The target was a bacterial glyoxalase: MTATYMHIGIPITEKKPNMIYNEAMKFWVSNVDDYDYKVEYLKFEEGTPFPEELHRRWHVAYAVDDLDRYVDDADRVICDPMDAGPGVRLAFVEKDGAVIELYEDKN

The starting minibinder was: SLSEEEIEREVQRMARGFEELFRAYMKAEYPDGSEEERREAYEDFRAIYEHVVRALRKQLEAQQ

Predicted complex (target, then binder):
């Protein structure tokens, strides 16, 4: 069972340059390569399926080899595992006071 | 591979960067935030910071 740091997710209210819109989930996301410290900014739009908690809390994202095991180990589930593309799942949990994005890519 | 001193230097550099980032974030997103909002944001930052520092130290140590 391994977890590799991907980024820090920071929710913002004003769009930043070069963000990409995810139409299905109704949010904008920046490219981590555009910012120091592997930061990923997110701006959620009206109608997004993501819980409001994620609109205000920072999160840390990890690429994991076994999503279900990390979810079972969490203190609380914020977003149950969901499909995020071919062979890709993600979830949001809370562990030790931190909001954690768990990203699993089987490709 | 990195020495223990090089690992600690990189961790401290990252920690300073995160603190500066958090201050800029609070100024931009919470200029008039309540005490409760500011406290909650700070607690989230602290939890994220500790998680990231532990993860990065572990990754750097594994490169030895």
């Amino acid at each position: 069972m391994t977890a590799t740091y991907m980024h820090i997710g920071i929710p913002i209210t004003e769009k930043k340059p070069n963000m990409i819109y995810n139409e299905a989930m109704k949010f904008w996301v920046s490219n981590v390569d555009d910012y120091d410290y592997k930061v990923e900014y997110l701006k959620f739009e009206e109608g997004t399926p993501f819980p409001e908690e994620l609109h205000r809390r920072w999160h840390v994202a990890y690429a994991v080899d076994d999503l279900d095991r990390y979810v079972d180990d969490a203190d609380r589930v914020i977003c149950d595992p969901m499909d995020a593309g071919p062979g890709v799942r993600l979830a949001f949990v809370e562990k030790d006071g931190a909001v954690i994005e768990l990203y699993e890519d089987k490709n | 591979s990195l020495s223990e001193e090089e690992i600690e230097r990189e961790v401290q550099r990252m920690a300073r960067g995160f603190e500066e980032l958090f201050r800029a974030y609070m100024k931009a997103e919470y200029p008039d935030g309540s005490e409760e909002e500011r406290r909650e944001a700070y607690e989230d930052f602290r939890a994220i910071y500790e998680h990231v520092v532990r993860a990065l130290r572990k990754q750097l140590e594994a490169q030895q």

All structures and binding outcomes described here were predicted computationally, not measured.

## Design 1: position 18

The first mutation was F to Y at position 18, in the binder's first helix, where F18 lay against target I8. Taken on its own, it appeared to favor predicted binding, and the design became the baseline. Y18 kept that contact, reached target Y37, and hydrogen-bonded to target Y5 and the Y37 backbone. Its hydroxyl probably added polar anchoring without sacrificing the ring's packing.

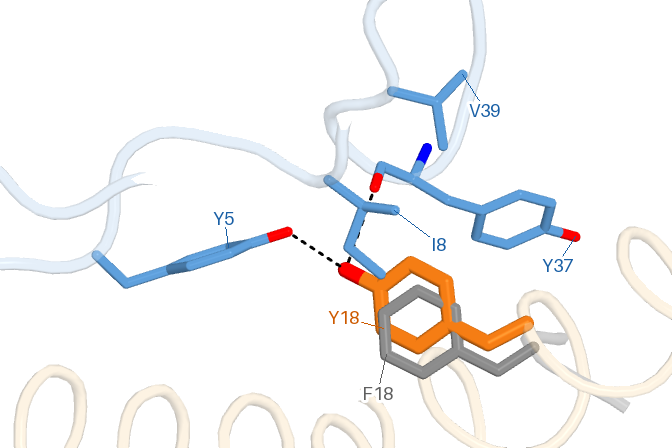
F to Y at position 18, with the old side chain gray, the new one orange, and target Y5, I8, Y37 and V39 blue. Only one of the repeated predictions is pictured each time, with dashes for its possible hydrogen bonds; the description keeps to bonds found in a majority of the models.

## Design 2: positions 22, 44 and 48

This design combined F to V at position 22, D to E at position 44 and I to M at position 48. F22 had touched target W58, D44 had formed a salt bridge with target R57, and I48 had sat among target I8, W58, H59, V60 and A98. Our model suggested that the set greatly hindered recognition, and it was dropped. No reliable complex emerged, so contacts could not explain the loss.

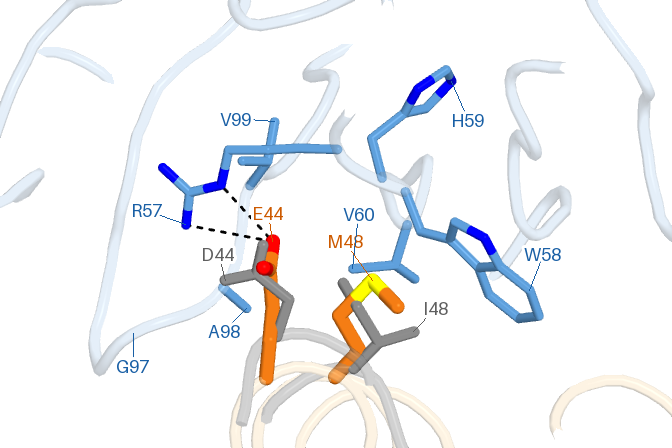
I to M at position 48 and D to E at position 44, near target R57, W58, H59 and V60.

## Design 3: positions 14, 22 and 59

The mutations were M to I at position 14, F to M at position 22 and Q to V at position 59. The old residues had contacted target Y37, W58 and Y5, respectively, with Q59 also hydrogen-bonding to the Y5 backbone. These changes within the binding region were predicted to strongly disfavor binding, and the baseline stood. The binder could not be placed with confidence, although replacing F22, as in design 2, was a plausible cause.

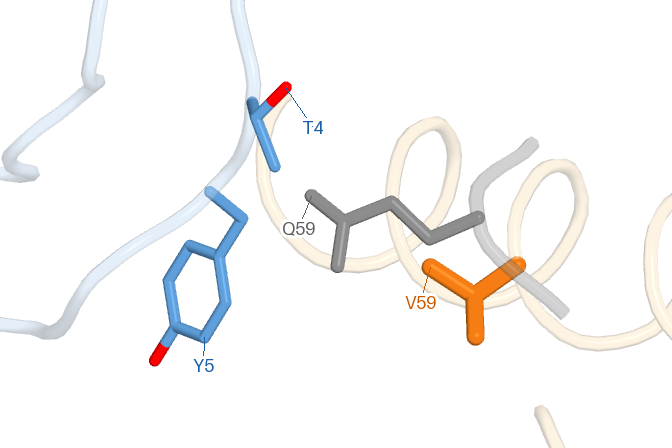
Q to V at position 59, beside target T4 and Y5.

## Design 4: position 51

H to V at position 51 replaced a second-helix residue that touched target V60 and hydrogen-bonded to target Y62. With this mutation, engagement was expected to be preserved, and the baseline was left unchanged. V51 rested against target Y62 without the hydrogen bonds, suggesting that they contributed little or that nonpolar contact compensated.

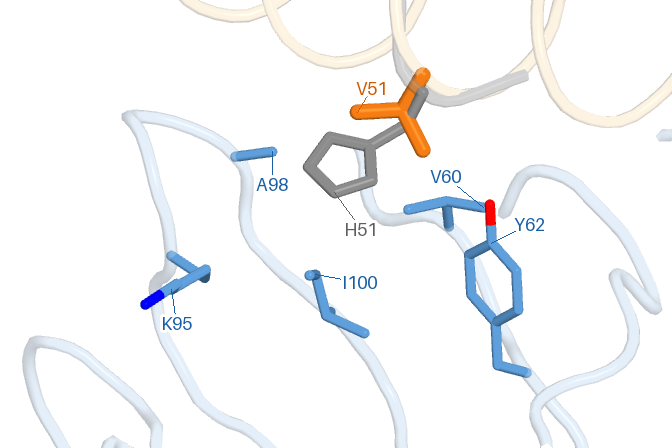
H to V at position 51, with target V60, Y62 and A98.

## Design 5: positions 17 and 44

G to F at position 17 accompanied D to E at position 44. G17 had only grazed target Y37, while D44 had paired with target R57. Taken together, the mutations appeared to disfavor modelled binding and were set aside. F17 reached target Y37 and V39, E44 kept the salt bridge, and binder L21 gained target I10 and W58. These added contacts left the decline unexplained.

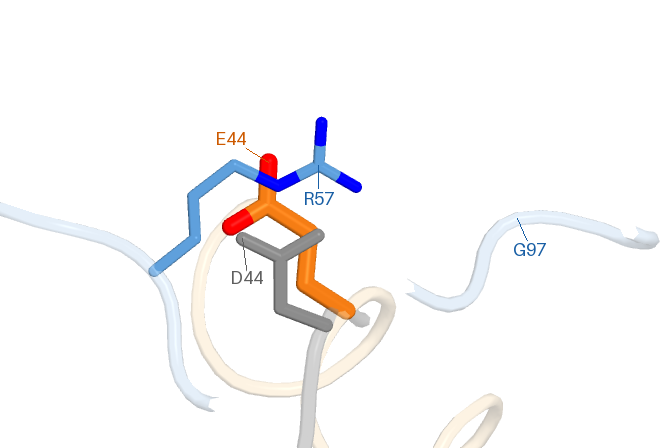
D to E at position 44, near target R57 and G97.

## Design 6: position 25

Y to V at position 25 removed a first-helix ring that lay against target I10 and W58 and hydrogen-bonded to the backbone of target R56. Our model suggested that this hindered recognition, so Y25 stayed. V25 still touched I10 and W58 but lacked the hydrogen bond, and binder M14 and Y18 lost target Y37. The shorter side chain probably let the helix settle differently, at a cost that new contacts elsewhere did not repay.

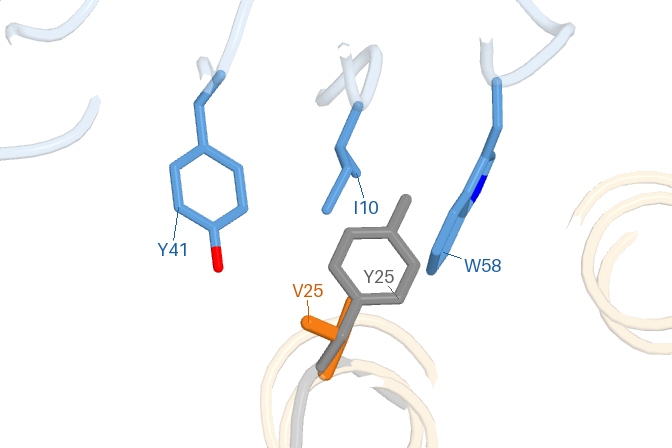
Y to V at position 25, with the old binder laid onto the new pose beside target I10, Y41 and W58.

## Design 7: position 44

D to Q at position 44 neutralized the second-helix partner of target R57. This mutation within the binding region had a neutral influence on predicted binding and was not adopted. Q44 still lay against R57, without a salt bridge. The charge pair therefore seemed dispensable, as can happen when water competes for both partners.

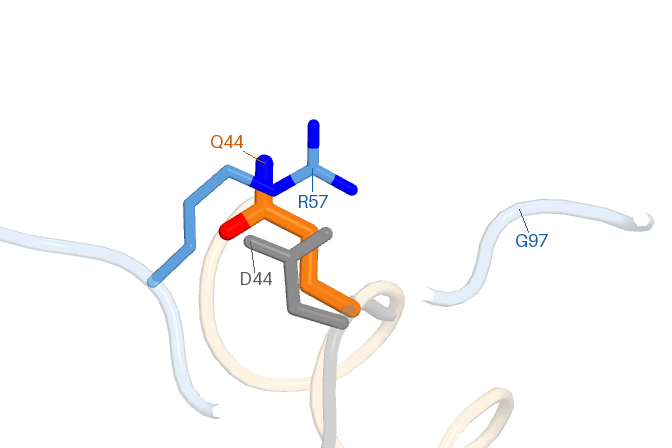
D to Q at position 44, beside target R57 and G97.

## Design 8: positions 25 and 44

Y to V at position 25 was paired with D to Y at position 44. Y25 had contacted target I10, R56 and W58, and D44 had bridged to target R57. With both mutations, engagement was expected to be severely impaired, and neither was kept. V25 and Y44 retained packing but lost the hydrogen bond and salt bridge. The drop exceeded that for V25 alone, and since uncharged glutamine had been tolerated at position 44, tyrosine's bulk was the likelier extra burden.

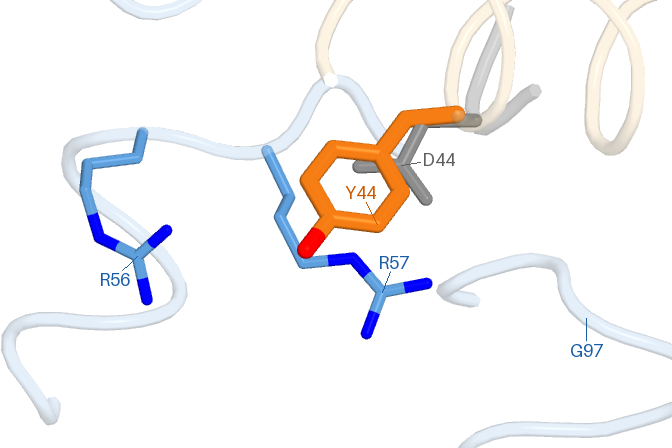
D to Y at position 44, with target R56, R57 and G97.

## Design 9: positions 22 and 29

This design joined F to V at position 22 with E to I at position 29. F22 had met target W58, while E29 had touched target I12 and T13 and hydrogen-bonded to the side chain and backbone of T13. Taken as a pair, the mutations appeared to sharply disfavor computed binding, and the baseline held. No dependable pose was found. Losing either the ring or the hydrogen-bonding carboxylate could have been responsible.

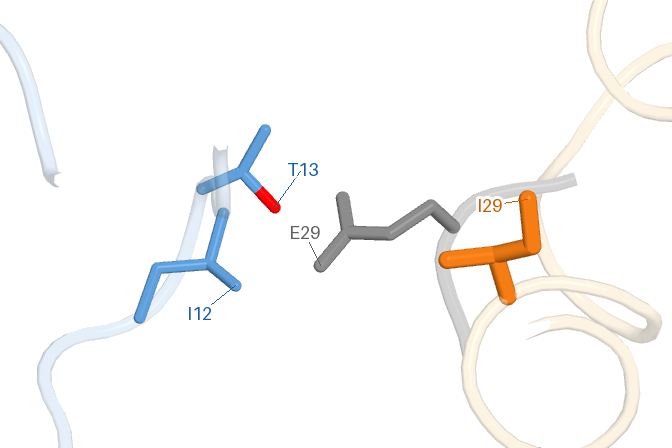
E to I at position 29, next to target I12 and T13.

## Design 10: positions 25 and 48

The mutations were Y to W at position 25 and I to F at position 48. Both old residues had touched target W58, with Y25 also meeting target I10 and R56, and I48 meeting target I8, H59, V60 and A98. Our model suggested that the pair enhanced recognition, and it entered the baseline. W25 lay against target I10, R56 and W58 and hydrogen-bonded to the P11 backbone, while F48 kept isoleucine's partners except A98. Larger aromatic surfaces may have covered this patch better, though neither mutation was tested alone.

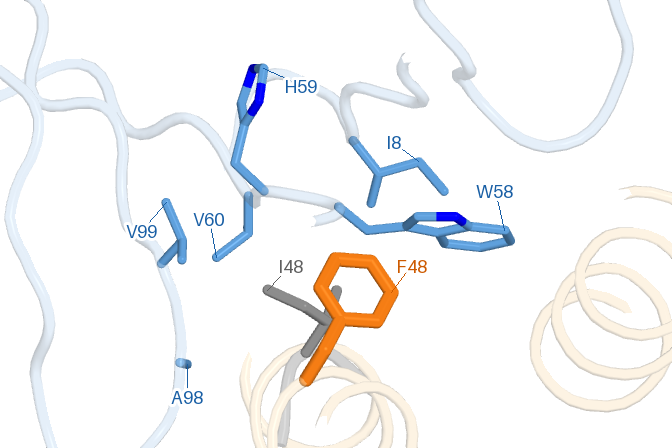
I to F at position 48, among target I8, W58, H59 and V60.

## Design 11: positions 14, 21 and 48

M to Q at position 14 and L to I at position 21 altered residues touching target Y37, while F to V at position 48 shrank one contacting target I8, W58, H59 and V60. Together, these binding-region mutations had a neutral influence on modelled binding and were not retained. Q14 only brushed Y37, I21 kept it, and V48 lost V60. Binder Y18 gained target V39 and a hydrogen bond to the K38 backbone, perhaps offsetting the losses.

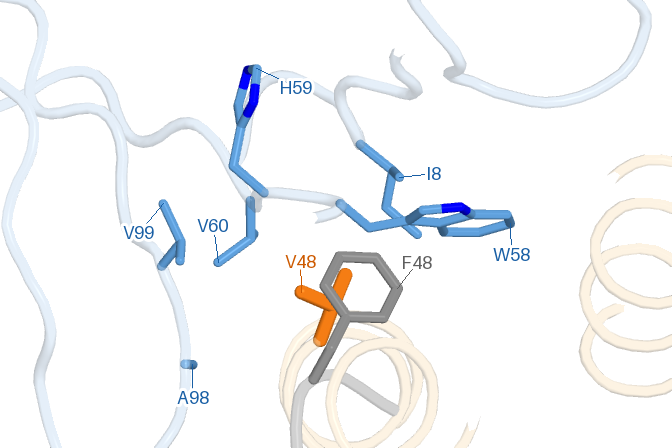
F to V at position 48, with target I8, W58, H59 and V60.

## Design 12: positions 44 and 56

D to E at position 44 came with L to G at position 56. D44 had paired with target R57, and L56 had scarcely reached target Y5. With these mutations, engagement was predicted to be greatly impaired, so the baseline remained. E44 formed salt bridges with target R56 and R57, G56 made no lasting contact, and binder M14 lost target Y37. Flexible glycine may have destabilized the second helix, but E44, present only in designs that declined, could not be cleared.

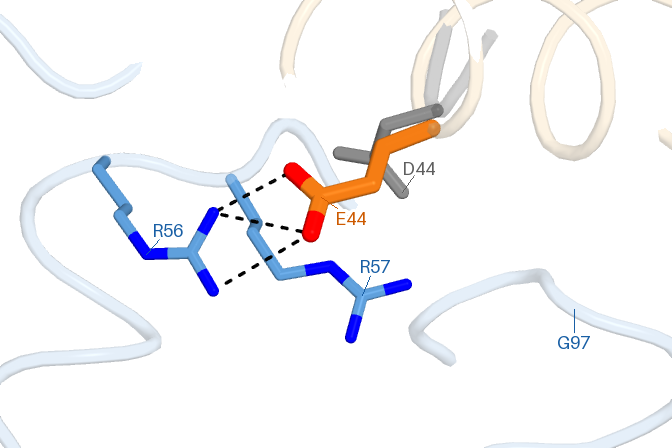
D to E at position 44, near target R56, R57 and G97.

## Design 13: positions 7 and 49

I to V at position 7 and Y to L at position 49 changed a residue in each helix, neither in steady contact with the target. Taken together, they appeared to favor predicted binding and were carried forward. The new residues also stayed off the interface, but binder Y18, H51 and L56 gained target V39, I100 and Y5, respectively, while L21 lost target Y37. The benefit was probably indirect, perhaps arising from how the helices fitted together.

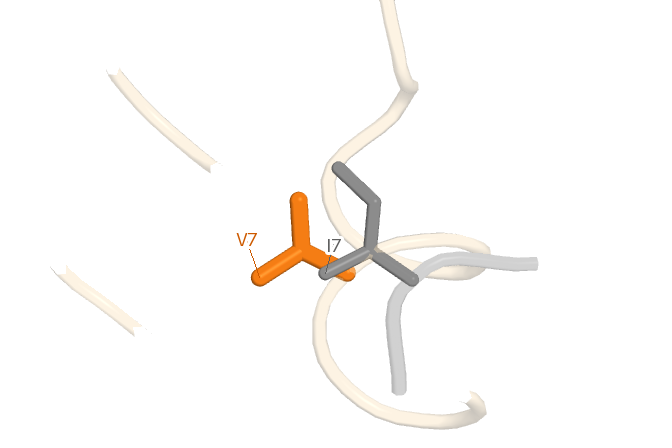
I to V at position 7, with no target residue close enough to be drawn.

## Design 14: positions 48, 50 and 52

The second helix received F to V at position 48, E to P at position 50 and V to A at position 52. F48 had touched target I8, W58, H59 and V60, V52 had touched target Y5, I8 and V60, and E50 had no stable target partner. Our model suggested that the set enhanced recognition, making it the baseline.

V48 kept the ring's partners and added target A98, A52 retained Y5 and I8, and P50 remained off the interface. Binder L21 gained target I10 and W58, although Y18 lost its hydrogen bond to target Y5. Smaller side chains, possibly with a proline-induced bend, may have seated the helices better, but the contributions could not be separated.

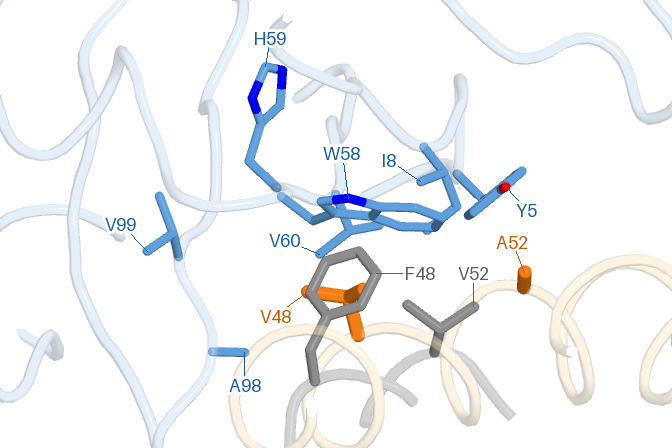
F to V at position 48 and V to A at position 52, facing target Y5, I8, W58, V60 and A98.

## Design 15: positions 22 and 52

F to Y at position 22 was combined with A to L at position 52. F22 had rested on target W58, and A52 on target Y5 and I8. These mutations within the binding region were computed to disfavor binding and were discarded. Y22 kept W58, but L52 lost I8 and only skimmed Y5, and binder L21 lost target W58. Leucine may have been too large for the site, though the added hydroxyl could also have mattered.

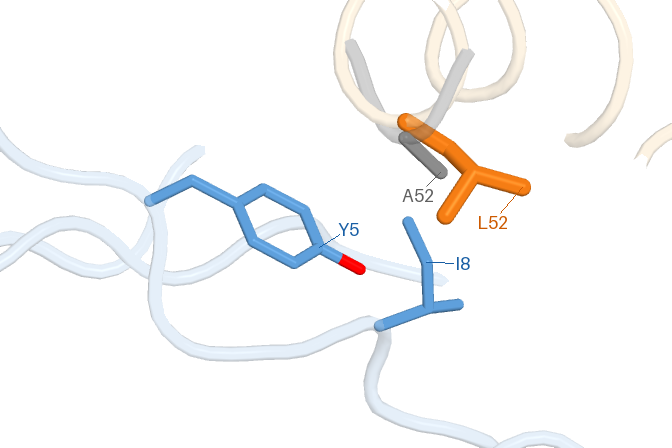
A to L at position 52, beside target Y5 and I8.

## Design 16: position 29

E to P at position 29 replaced the glutamate that touched target I12 and hydrogen-bonded to target T13. With proline there, engagement was expected to be impaired, so E29 stayed. P29 hardly reached T13, and binder L21 lost target I10 and W58. The missing hydrogen bonds probably loosened this end of the first helix, which proline may also have distorted.

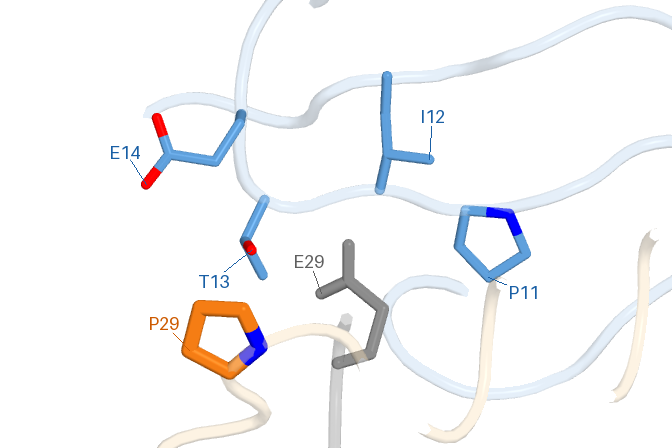
E to P at position 29, with target P11, I12, T13 and E14.

## Design 17: positions 22 and 47

The mutations were F to V at position 22, which had contacted target W58, and A to V at position 47, which had contacted target G97 and A98. Taken jointly, they appeared to strongly disfavor predicted binding and were not kept. Both valines retained those partners, and binder L21 lost target I10, a small change for so large a decline. Thinner coverage of W58 or crowding near G97 might have contributed.

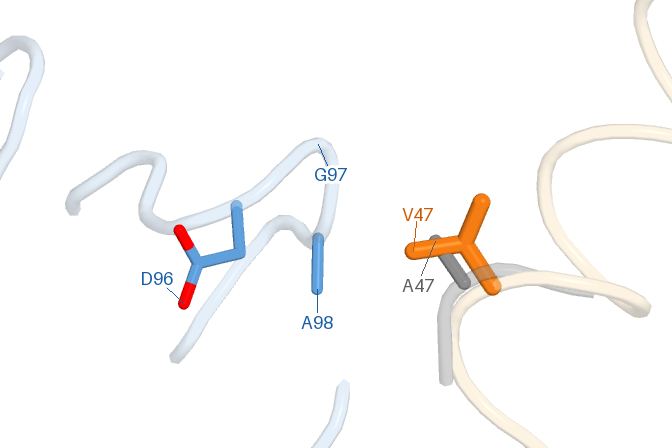
A to V at position 47, near target D96, G97 and A98.

## The resulting binder

Design 14 was the best overall, with a confidently modelled interface and far better predicted binding than the start. It carried the new residues V7, Y18, W25, V48, L49, P50 and A52.

Its sequence was: SLSEEEVEREVQRMARGYEELFRAWMKAEYPDGSEEERREAYEDFRAVLPHAVRALRKQLEAQQ

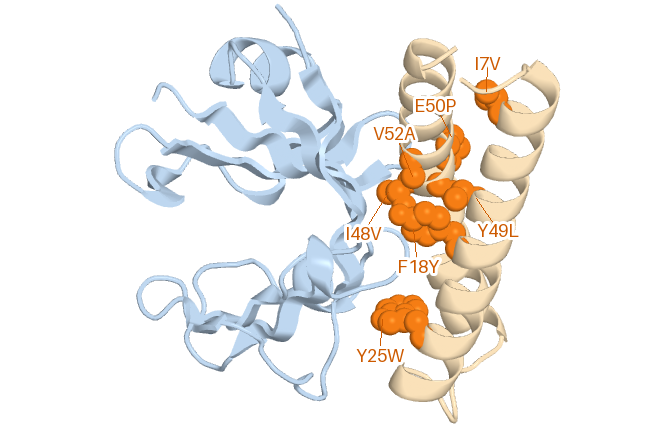
The final complex, with the target pale blue, the binder pale orange and side chains that differ from the start as orange spheres.

## What the predictions favored

On the binder's first helix, the predictions favored aromatic residues along target I8, I10, Y37 and W58. Y18 and W25 combined ring packing with hydrogen bonds to the target backbone, while L21 and F22 gave W58 nonpolar cover. Every design replacing F22 fared worse, though each carried other mutations. Position 29 favored glutamate, a hydrogen-bond acceptor for target T13.

On the second helix, the best combination used compact nonpolar residues: A47 against target G97 and A98, V48 among target I8, W58 and V60, and A52 against target Y5 and I8. Position 48 also accommodated phenylalanine, position 44 glutamine and position 51 valine. The predictions argued against valine at position 25, proline at 29 and tyrosine at 44 and, less certainly, against glutamate at 44, glycine at 56 and larger side chains at 17, 47 or 52.